# Substitutions in a minibinder for allene-oxide cyclase

The target is a bacterial allene-oxide cyclase.

Target sequence: MRKASLMCAVLASAALVGCGDENGAPAPDTKRVTIELVEHVVNESLTDHPPMGDSAGDVLTFANQLFNKENTTQVGTDQGYCLRVDVGKSFECTWTAFLADGQITVNGPFFDTKESTLSITGGTGAYAEADGYMELGFRDTPMGTVEYDFVYQVILPY

Starting binder sequence: SLNQIRSQLSLMKLRWPSMSFEEVVEDLEKMFDNFVEENPDISDEDIEEIKEDMLEVLEEYLEAKQ

Co-folded model of the target and the binder:
Amino acid sequence: MRKASLMCAVLASAALVGCGDENGAPAPDTKRVTIELVEHVVNESLTDHPPMGDSAGDVLTFANQLFNKENTTQVGTDQGYCLRVDVGKSFECTWTAFLADGQITVNGPFFDTKESTLSITGGTGAYAEADGYMELGFRDTPMGTVEYDFVYQVILPY
Amino acid sequence: SLNQIRSQLSLMKLRWPSMSFEEVVEDLEKMFDNFVEENPDISDEDIEEIKEDMLEVLEEYLEAKQ
């Protein structure tokens, strides 16, 4: 439960964790930015490692387009690769988003049957020293067209 | 959701130049089984839609091999 009241004398003078940090302490040395993009898959290739068909070691490479949230205007590109590590279940991926203000990199899983969350591993320009995560969602598109929702939750130094 | 399976079907097409019909059928069966296992609350209606999408993929494969 909330513990502040258990040691009145000490906690009143030692509001170190709750009061000092939250009431009088400087704001955290980070800011948060949400970036919502739609990836249009336009250029991808898969190197199928024997045995043929879905197998561990298969490499997906791609260079795609990034659109704004409204899916009306191209705002960047991305490029990267995924390695099949768990047949039928997941790839391990890394890629770079190229935006007007800089680059953001991610690394983590791409699951076959559910949404994925990848770690932001860094960036350049406006995104230098970026931390945080990216959520990958699946869009409803006609067969033969593939688009993904990329929602970056970026943590930056001030 | 059905969008996950459609994404996986698109990736499968990238392997087609090196696959036989029997290999394509086997991969589709594995993909279907994995998807159903990972989505236990999927409706019968959605299952039938997946099967229809997979049949469309098989038709595209056969046309591409002509």
């Amino acid at each position: 439960m909330r513990k502040a009241s258990l040691m009145c004398a000490v906690l009143a003078s030692a509001a170190l964790v709750g009061c000092g940090d939250e009431n009088g302490a400087p704001a955290p040395d980070t800011k948060r930015v949400t970036i919502e993009l739609v990836e249009h898959v336009v250029n991808e290739s898969l190197t199928d490692h024997p045995p043929m068909g879905d197998s561990a070691g298969d490499v997906l490479t791609f260079a795609n387009q990034l659109f704004n949230k409204e899916n009306t205007t191209q705002v960047g590109t991305d490029q990267g690769y995924c390695l099949r590590v768990d047949v039928g279940k997941s790839f391990e991926c890394t890629w770079t988003a190229f935006l007007a203000d800089g680059q953001i990199t991610v690394n983590g899983p791409f699951f076959d049957t559910k949404e994925s969350t990848l770690s932001i591993t860094g960036g350049t320009g406006a995104y230098a020293e970026a931390d945080g995560y990216m959520e990958l969602g699946f869009r409803d598109t006609p067969m033969g067209t593939v688009e993904y929702d990329f929602v970056y939750q970026v943590i930056l130094p001030y | 959701s059905l969008n996950q399976i459609r994404s996986q079907l698109s990736l499968m097409k990238l392997r087609w130049p090196s696959m036989s019909f029997e290999e394509v059928v086997e991969d589709l069966e594995k993909m279907f089984d994995n998807f159903v296992e990972e989505n236990p609350d999927i409706s019968d209606e959605d299952i039938e839609e997946i099967k229809e999408d997979m049949l469309e993929v098989l038709e595209e494969y056969l046309e591409a091999k002509q």

Every structure and binding effect described here comes from computational prediction, so each is a plausible guess and none is a measurement.

## D53N

The binder's Asp53, in helix 3, rests against the target's Met143. What happens when D53N removes its charge?

Prediction: The substitution is harmless, and the starting design remains the parent. Asn53 keeps the contact with Met143. A methionine offers no charge to pair with, which probably explains why an amide of similar size serves equally well.

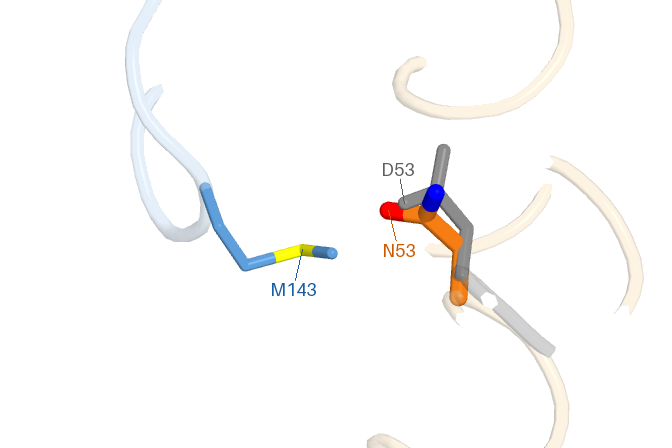
D53N beside the target's Met143, with the old side chain in gray, the new one in orange and target residues in blue. Here and below, any dashes link polar atoms that lie close in one sampled model; the text goes by what most predictions agree on, which may be fewer bonds.

## Q4M

Gln4, in the binder's first helix, lies against the target's Thr113 and Phe138. How does the more hydrophobic Q4M compare?

Prediction: Binding is expected to stay about the same, so the parent is kept. Met4 retains both neighbors and also reaches the target's Lys114. The site apparently accepts a flexible nonpolar side chain without rewarding it.

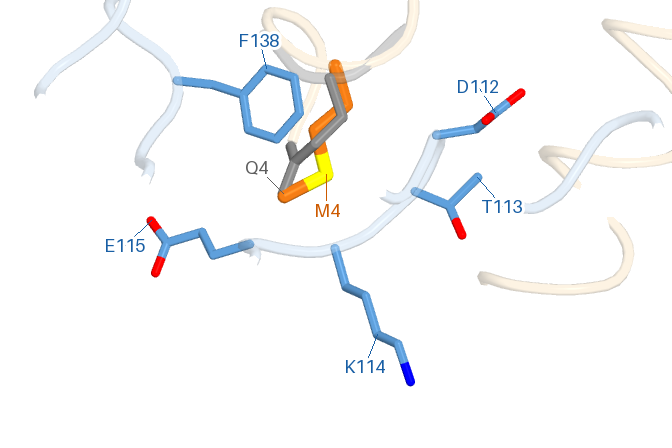
Q4M among target residues including Thr113, Lys114 and Phe138.

## S7D+Q8P

The binder's Ser7 touches the target's Phe138 and Tyr148 and hydrogen-bonds to the tyrosine, while Gln8 meets the target's Asp112. What does S7D+Q8P do?

Prediction: The mutant comes out far behind and is dropped. It cannot be placed reliably on the target. Proline in mid-helix disrupts backbone hydrogen bonding, and aspartate puts a charge against aromatic rings. Either or both could be responsible.

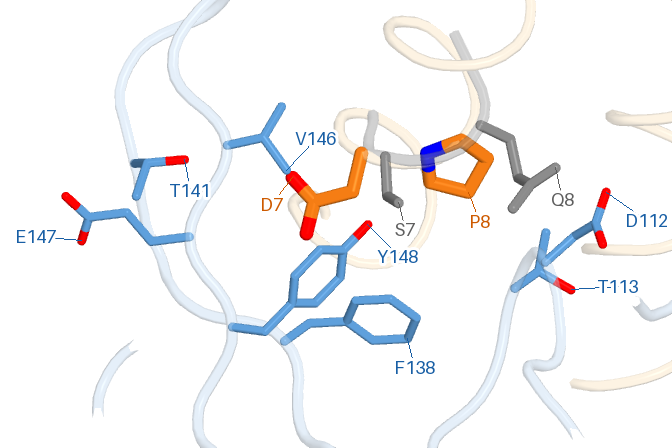
S7D+Q8P with nearby target residues including Asp112, Phe138 and Tyr148.

## E23L

Glu23, in binder helix 2, only grazes the target's Met52. Does E23L change anything?

Prediction: The effect is neutral, and the parent stands. Leu23 makes equally faint contact, so it probably sits too far out to bury much of its nonpolar surface.

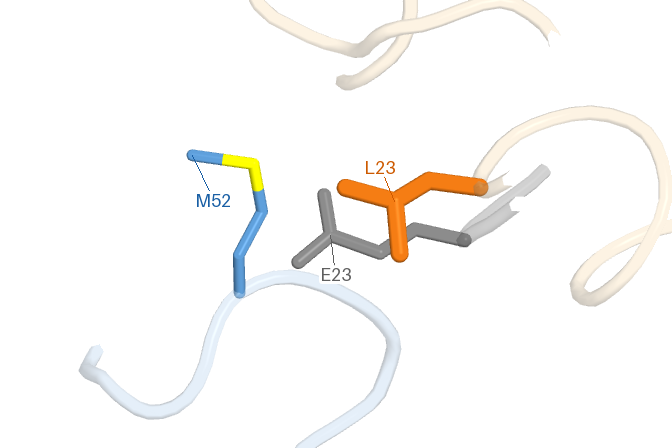
E23L near the target's Met52.

## K13R+R15K

The binder's Lys13 brushes the target's Met143 and Gly144. Its Arg15 lies against the target's Leu46 and Gly53 and forms salt bridges with Asp48, Asp54 and Asp58, although the like-charged Arg84 is close. Are the basic residues interchangeable in K13R+R15K?

Prediction: This mutant is expected to be a weaker binder and is set aside. Arg13 has no lasting target contact. Lys15 still pairs with Asp48 and Asp58 and gains a hydrogen bond to the Gly53 backbone, but it loses Asp54. Arginine's broad guanidinium group may span the acidic cluster better, though the two substitutions are not tested separately.

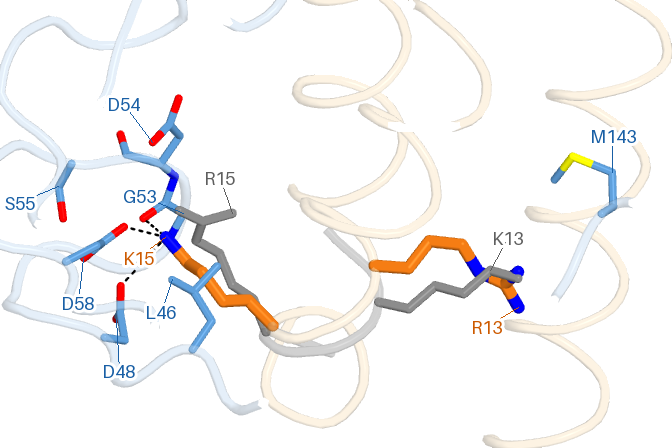
K13R+R15K with target residues including Asp48, Asp54, Asp58 and Met143.

## M19P

Met19, in the loop after binder helix 1, contacts the target's Gly53. How does the rigid ring of M19P fare here?

Prediction: It comes out level, leaving the parent in place. Pro19 only skims the target's Asp48, Met52 and Gly53, while the binder's Arg15 gains a hydrogen bond to the Gly53 backbone. Loops often accommodate proline more easily than helices do.

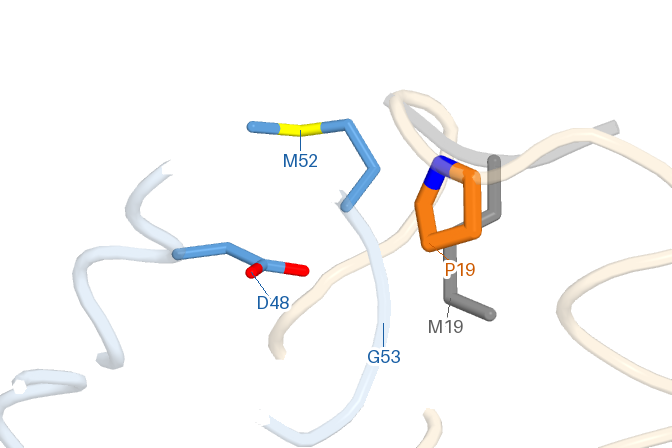
M19P near the target's Asp48, Met52 and Gly53.

## Q8F+L11A

The binder's Gln8 sits by the target's Asp112, and Leu11 nestles against the target's Leu60 and Phe91. What follows when Q8F+L11A enlarges one and shrinks the other?

Prediction: The effect is strongly negative, and neither substitution is kept. No dependable binding arrangement emerges. Alanine may leave a gap at a hydrophobic patch, and phenylalanine may crowd the aspartate, but their shares of the loss are unknown.

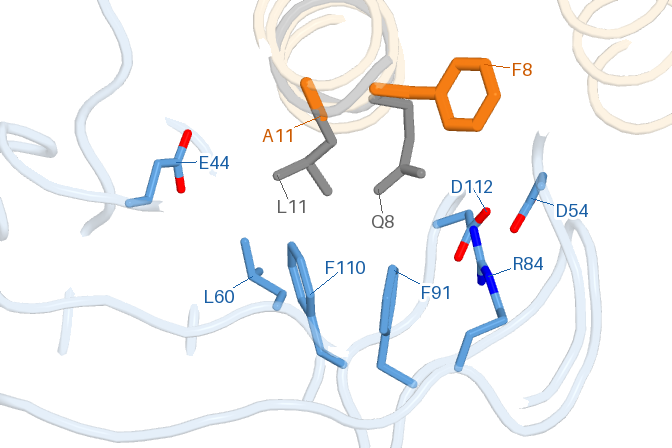
Q8F+L11A laid onto the parent's pose, with target residues including Leu60, Phe91 and Asp112.

## Q4D

The binder's Gln4 touches the target's Thr113 and Phe138. What if Q4D puts a short acid there?

Prediction: The substitution is harmful and is discarded. The mutant's position on the target becomes uncertain. Since glutamine and methionine both fit, the likely problem is the charge, which would have to shed water beside a phenyl ring.

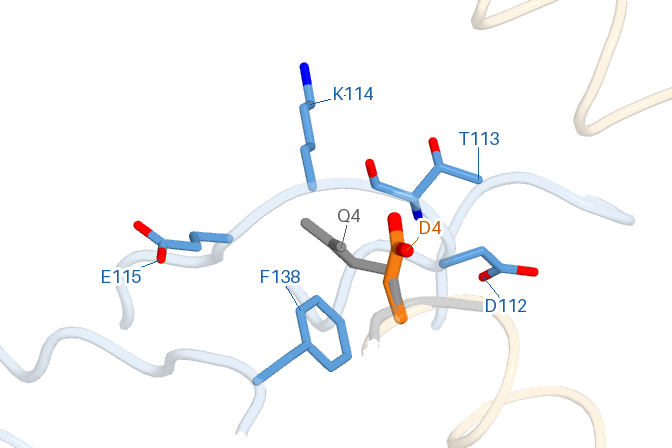
Q4D with target residues including Asp112, Thr113 and Phe138.

## L11V+R15I

The binder's Leu11 contacts the target's Leu60 and Phe91, and Arg15 engages the target's aspartate cluster. How do the branched side chains of L11V+R15I compare?

Prediction: The mutant falls behind the parent, which is retained. Val11 reaches Leu60 but not Phe91. Ile15 still touches the target's Leu46, Asp48 and Gly53 but cannot form salt bridges. Lost charge pairing is a plausible cause, although valine's shorter reach and the modest helix preference of these β-branched residues may also matter.

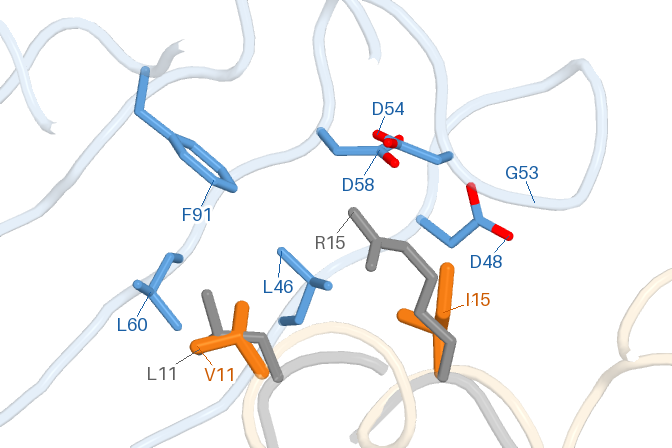
L11V+R15I with target residues including Asp48, Asp54, Asp58, Leu60 and Phe91.

## Q4P

Gln4 meets the target's Thr113 and Phe138 from the first turn of binder helix 1. What is the effect of Q4P?

Prediction: The effect is positive, and this mutant becomes the parent. Pro4 touches the same residues, and no new contact explains the gain. Proline is well tolerated in a helix's first turn, where its missing amide hydrogen is not needed. It may steady the helix start while offering a compact nonpolar surface to Phe138.

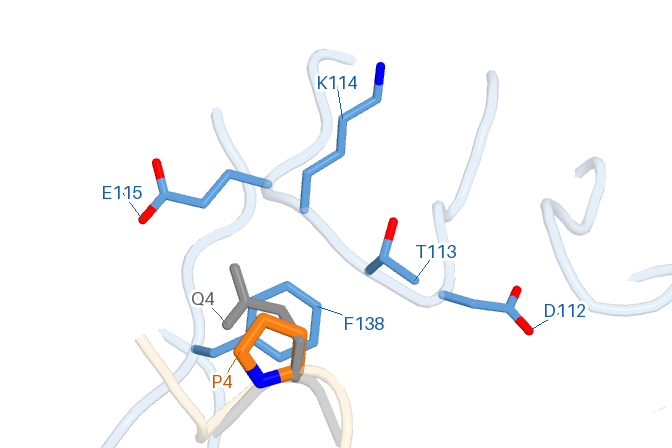
Q4P with target residues including Thr113 and Phe138.

## S10A+E23Y

In the parent, now carrying Pro4, Ser10 lightly touches the target's Gly144 and Val146, and Glu23 grazes the target's Met52. What comes of S10A+E23Y?

Prediction: The pair is expected to weaken binding and is not carried forward. Ala10 just reaches Val146, and Tyr23 settles against Met52. Meanwhile the binder's Arg15 loses packing with the target's Asp48, and its Asp27 loses the target's Gly53 and Asp54, suggesting a shift along that loop.

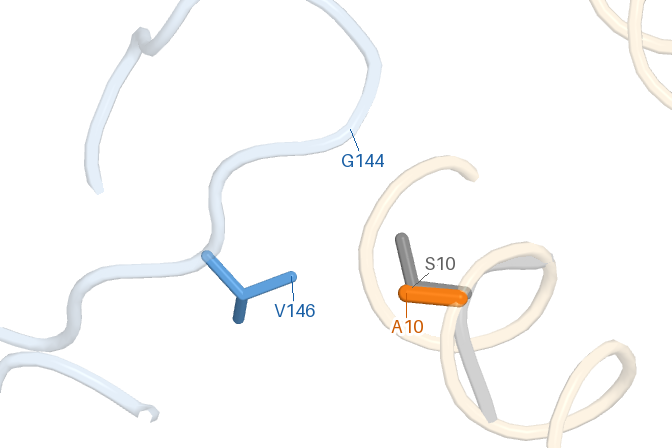
S10A near the target's Gly144 and Val146.

## E23Y

The binder's Glu23 is at the edge of the target's Met52. What does E23Y do with Ser10 left intact?

Prediction: It comes out behind, so the parent is unchanged, and tyrosine alone could account for the previous result. Tyr23 again contacts Met52, while the binder's Arg15 loses its salt bridge to the target's Asp48. Leucine was tolerated in the starting design, so the ring's bulk is a likelier culprit than the missing charge.

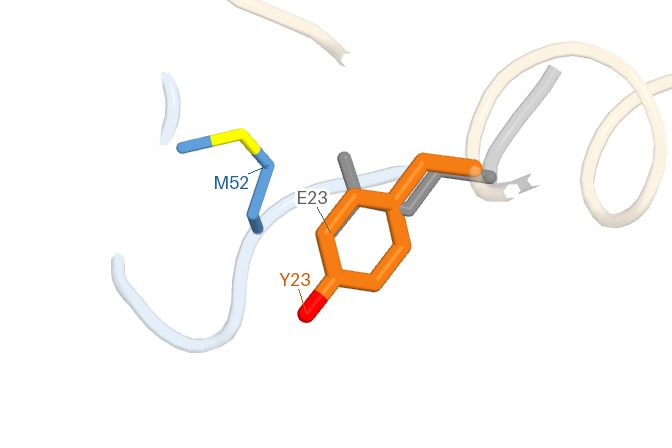
E23Y beside the target's Met52.

## N3H+P4W

The binder's Asn3 lies along the target's Phe138, Arg139 and Asp140, and Pro4 touches Thr113 and Phe138. How do the aromatic rings of N3H+P4W fare?

Prediction: The pair is harmless but offers no advantage, and the parent stays. His3 and Trp4 keep the same neighbors. The binder's Arg6 and Gln8 gain hydrogen bonds to the target backbone, while Arg15 loses its salt bridge to the target's Asp48. The helix end seems to have room for large side chains, and that particular bridge appears dispensable here.

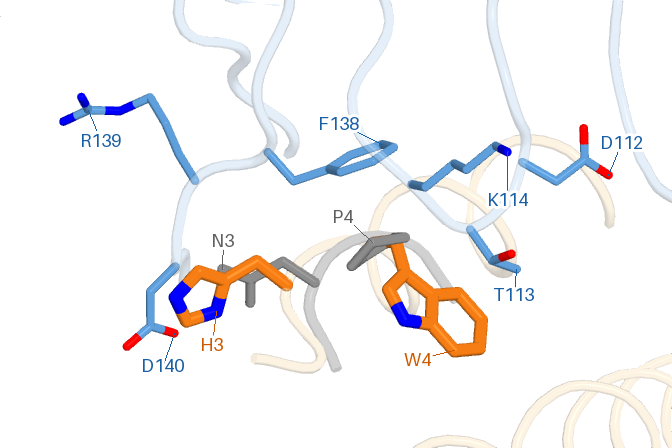
N3H+P4W with target residues including Thr113, Phe138, Arg139 and Asp140.

## L14M

Leu14, in binder helix 1, rests on the target's strand residues Glu44 and Leu46. Does the longer side chain of L14M matter?

Prediction: The effect is negative, so leucine stays. Met14 keeps both contacts and adds the target's Ser45, so its own contacts do not explain the loss. A branched, less flexible leucine may simply fit this surface better.

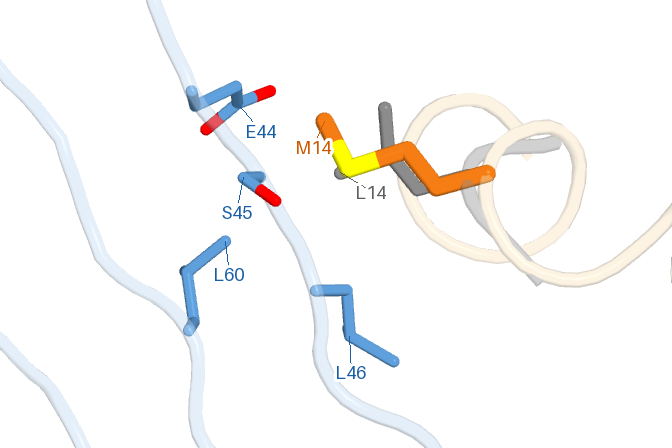
L14M with the target's Glu44, Ser45, Leu46 and Leu60.

## K30R+E38I

In binder helix 2, Lys30 has no persistent target contact, whereas Glu38 touches the target's Thr113 and forms a salt bridge with its Lys89. What does K30R+E38I bring?

Prediction: The mutant is expected to be a weaker binder and is dropped. Arg30 reaches the target's Val87, and Ile38 keeps Thr113 but gives up the salt bridge. An acid may suit this lysine-flanked spot, but M19P lost the same bridge harmlessly, and Arg30 could share responsibility.

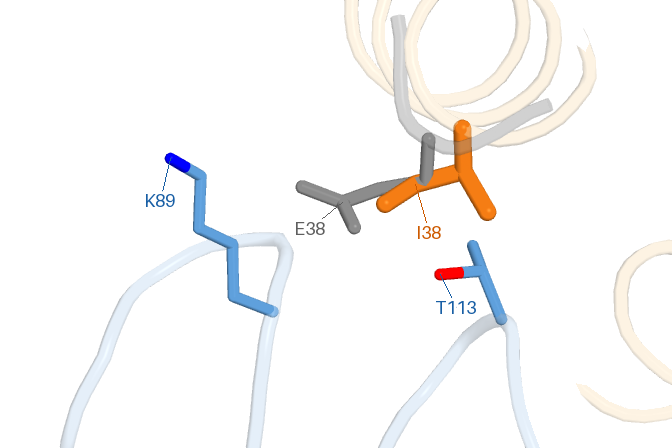
E38I with the target's Lys89 and Thr113.

## I5V+N39Y

The binder's Ile5 brushes the target's Asp112, and Asn39, in the loop after helix 2, is just within reach of the target's Thr113. What happens with I5V+N39Y?

Prediction: The mutant comes out far ahead and becomes the parent. Val5 makes no steady target contact, while Tyr39 lies against Thr113 and hydrogen-bonds to its backbone. The binder's Asn3 and Arg6 also gain hydrogen bonds to the backbones of the target's Phe138 and Thr141, respectively. Tyrosine's reach and hydroxyl offer an appealing explanation, but valine could help by changing how helix 1 sits, and neither is tested alone.

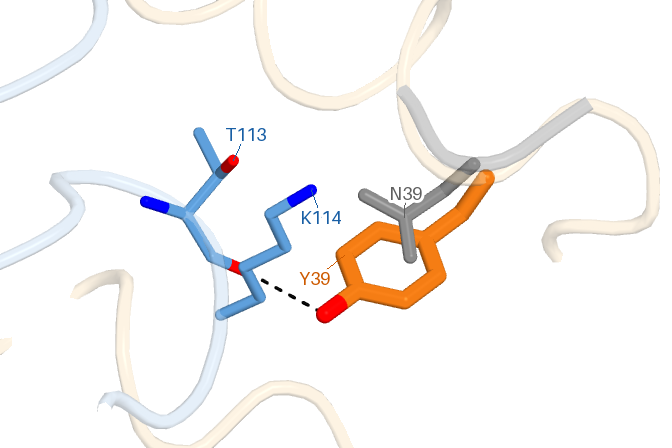
N39Y with the target's Thr113 and Lys114.

## F35Y

In the parent, now with Pro4, Val5 and Tyr39, Phe35 leans on the target's Thr113. What does the added hydroxyl of F35Y do?

Prediction: It is harmful, and phenylalanine is retained. Tyr35 still touches Thr113, but the binder's Glu38 loses its hydrogen bond to that residue, and Asn3 loses its bond to the target's Phe138 backbone. The hydroxyl may disturb a closely fitted region.

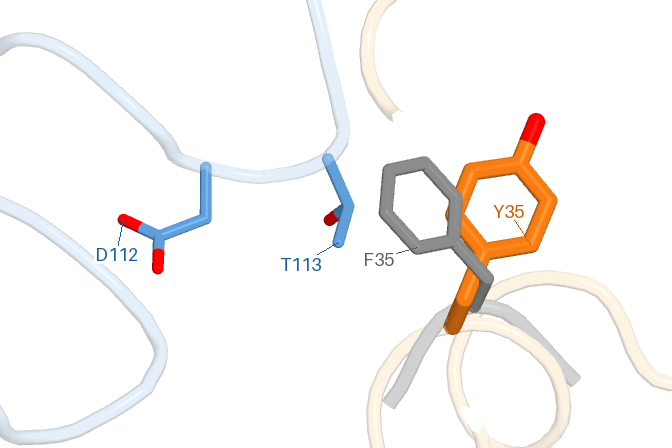
F35Y beside the target's Asp112 and Thr113.

## S1N

Ser1, at the binder's N-terminus, has no stable contact with the target. Does S1N make a difference?

Prediction: The mutant comes out behind, and the parent is kept. Asn1 does not engage the target either. Contacts shift elsewhere without clearly explaining the loss.

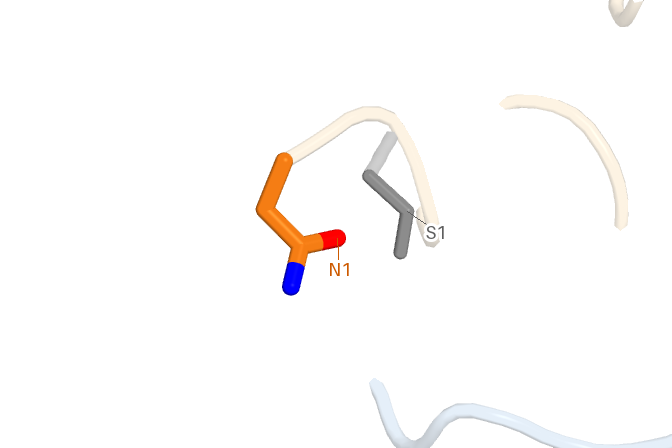
S1N, with no target residue close enough to be drawn.

## The final design: Q4P+I5V+N39Y

The best design carries Q4P+I5V+N39Y. It is predicted to be a much stronger binder than the starting design, with a confidently modelled interface.

Final binder sequence: SLNPVRSQLSLMKLRWPSMSFEEVVEDLEKMFDNFVEEYPDISDEDIEEIKEDMLEVLEEYLEAKQ

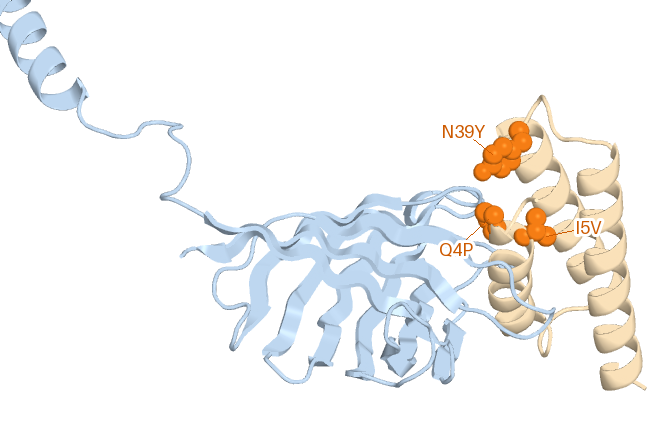
The final complex, with the target in pale blue, the binder in pale orange and the side chains that differ from the start as orange spheres.

## What the predictions favor

Binder helix 1 carries much of the interface. At position 4, facing the target's Thr113 and Phe138, the predictions favor proline, tolerate other uncharged residues and penalize aspartate. Leucine is preferred at position 14, against the target's Glu44 and Leu46.

The predictions also support keeping the small Ser7 for its hydrogen bond to the target's Tyr148, the polar Gln8 beside Asp112, and the hydrophobic Leu11, which finally contacts Leu60 and Phe110. Arg15 supplies a long, positive side chain for the target's Asp54 and Asp58. The evidence for these positions comes from paired substitutions, so their individual importance is less certain.

Around the target's Thr113, the favored binder has phenylalanine at 35, tyrosine at 39 (introduced together with Val5) and glutamate at 38, which ends up paired with the target's Lys114.

Binder positions 19 and 53 accept the alternatives tried. The predictions argue against tyrosine at 23 or 35, asparagine at 1 and, more tentatively, proline in the middle of helix 1. Extra contact alone is a poor guide, since Tyr23 and Met14 both touch more of the target yet are predicted to weaken binding.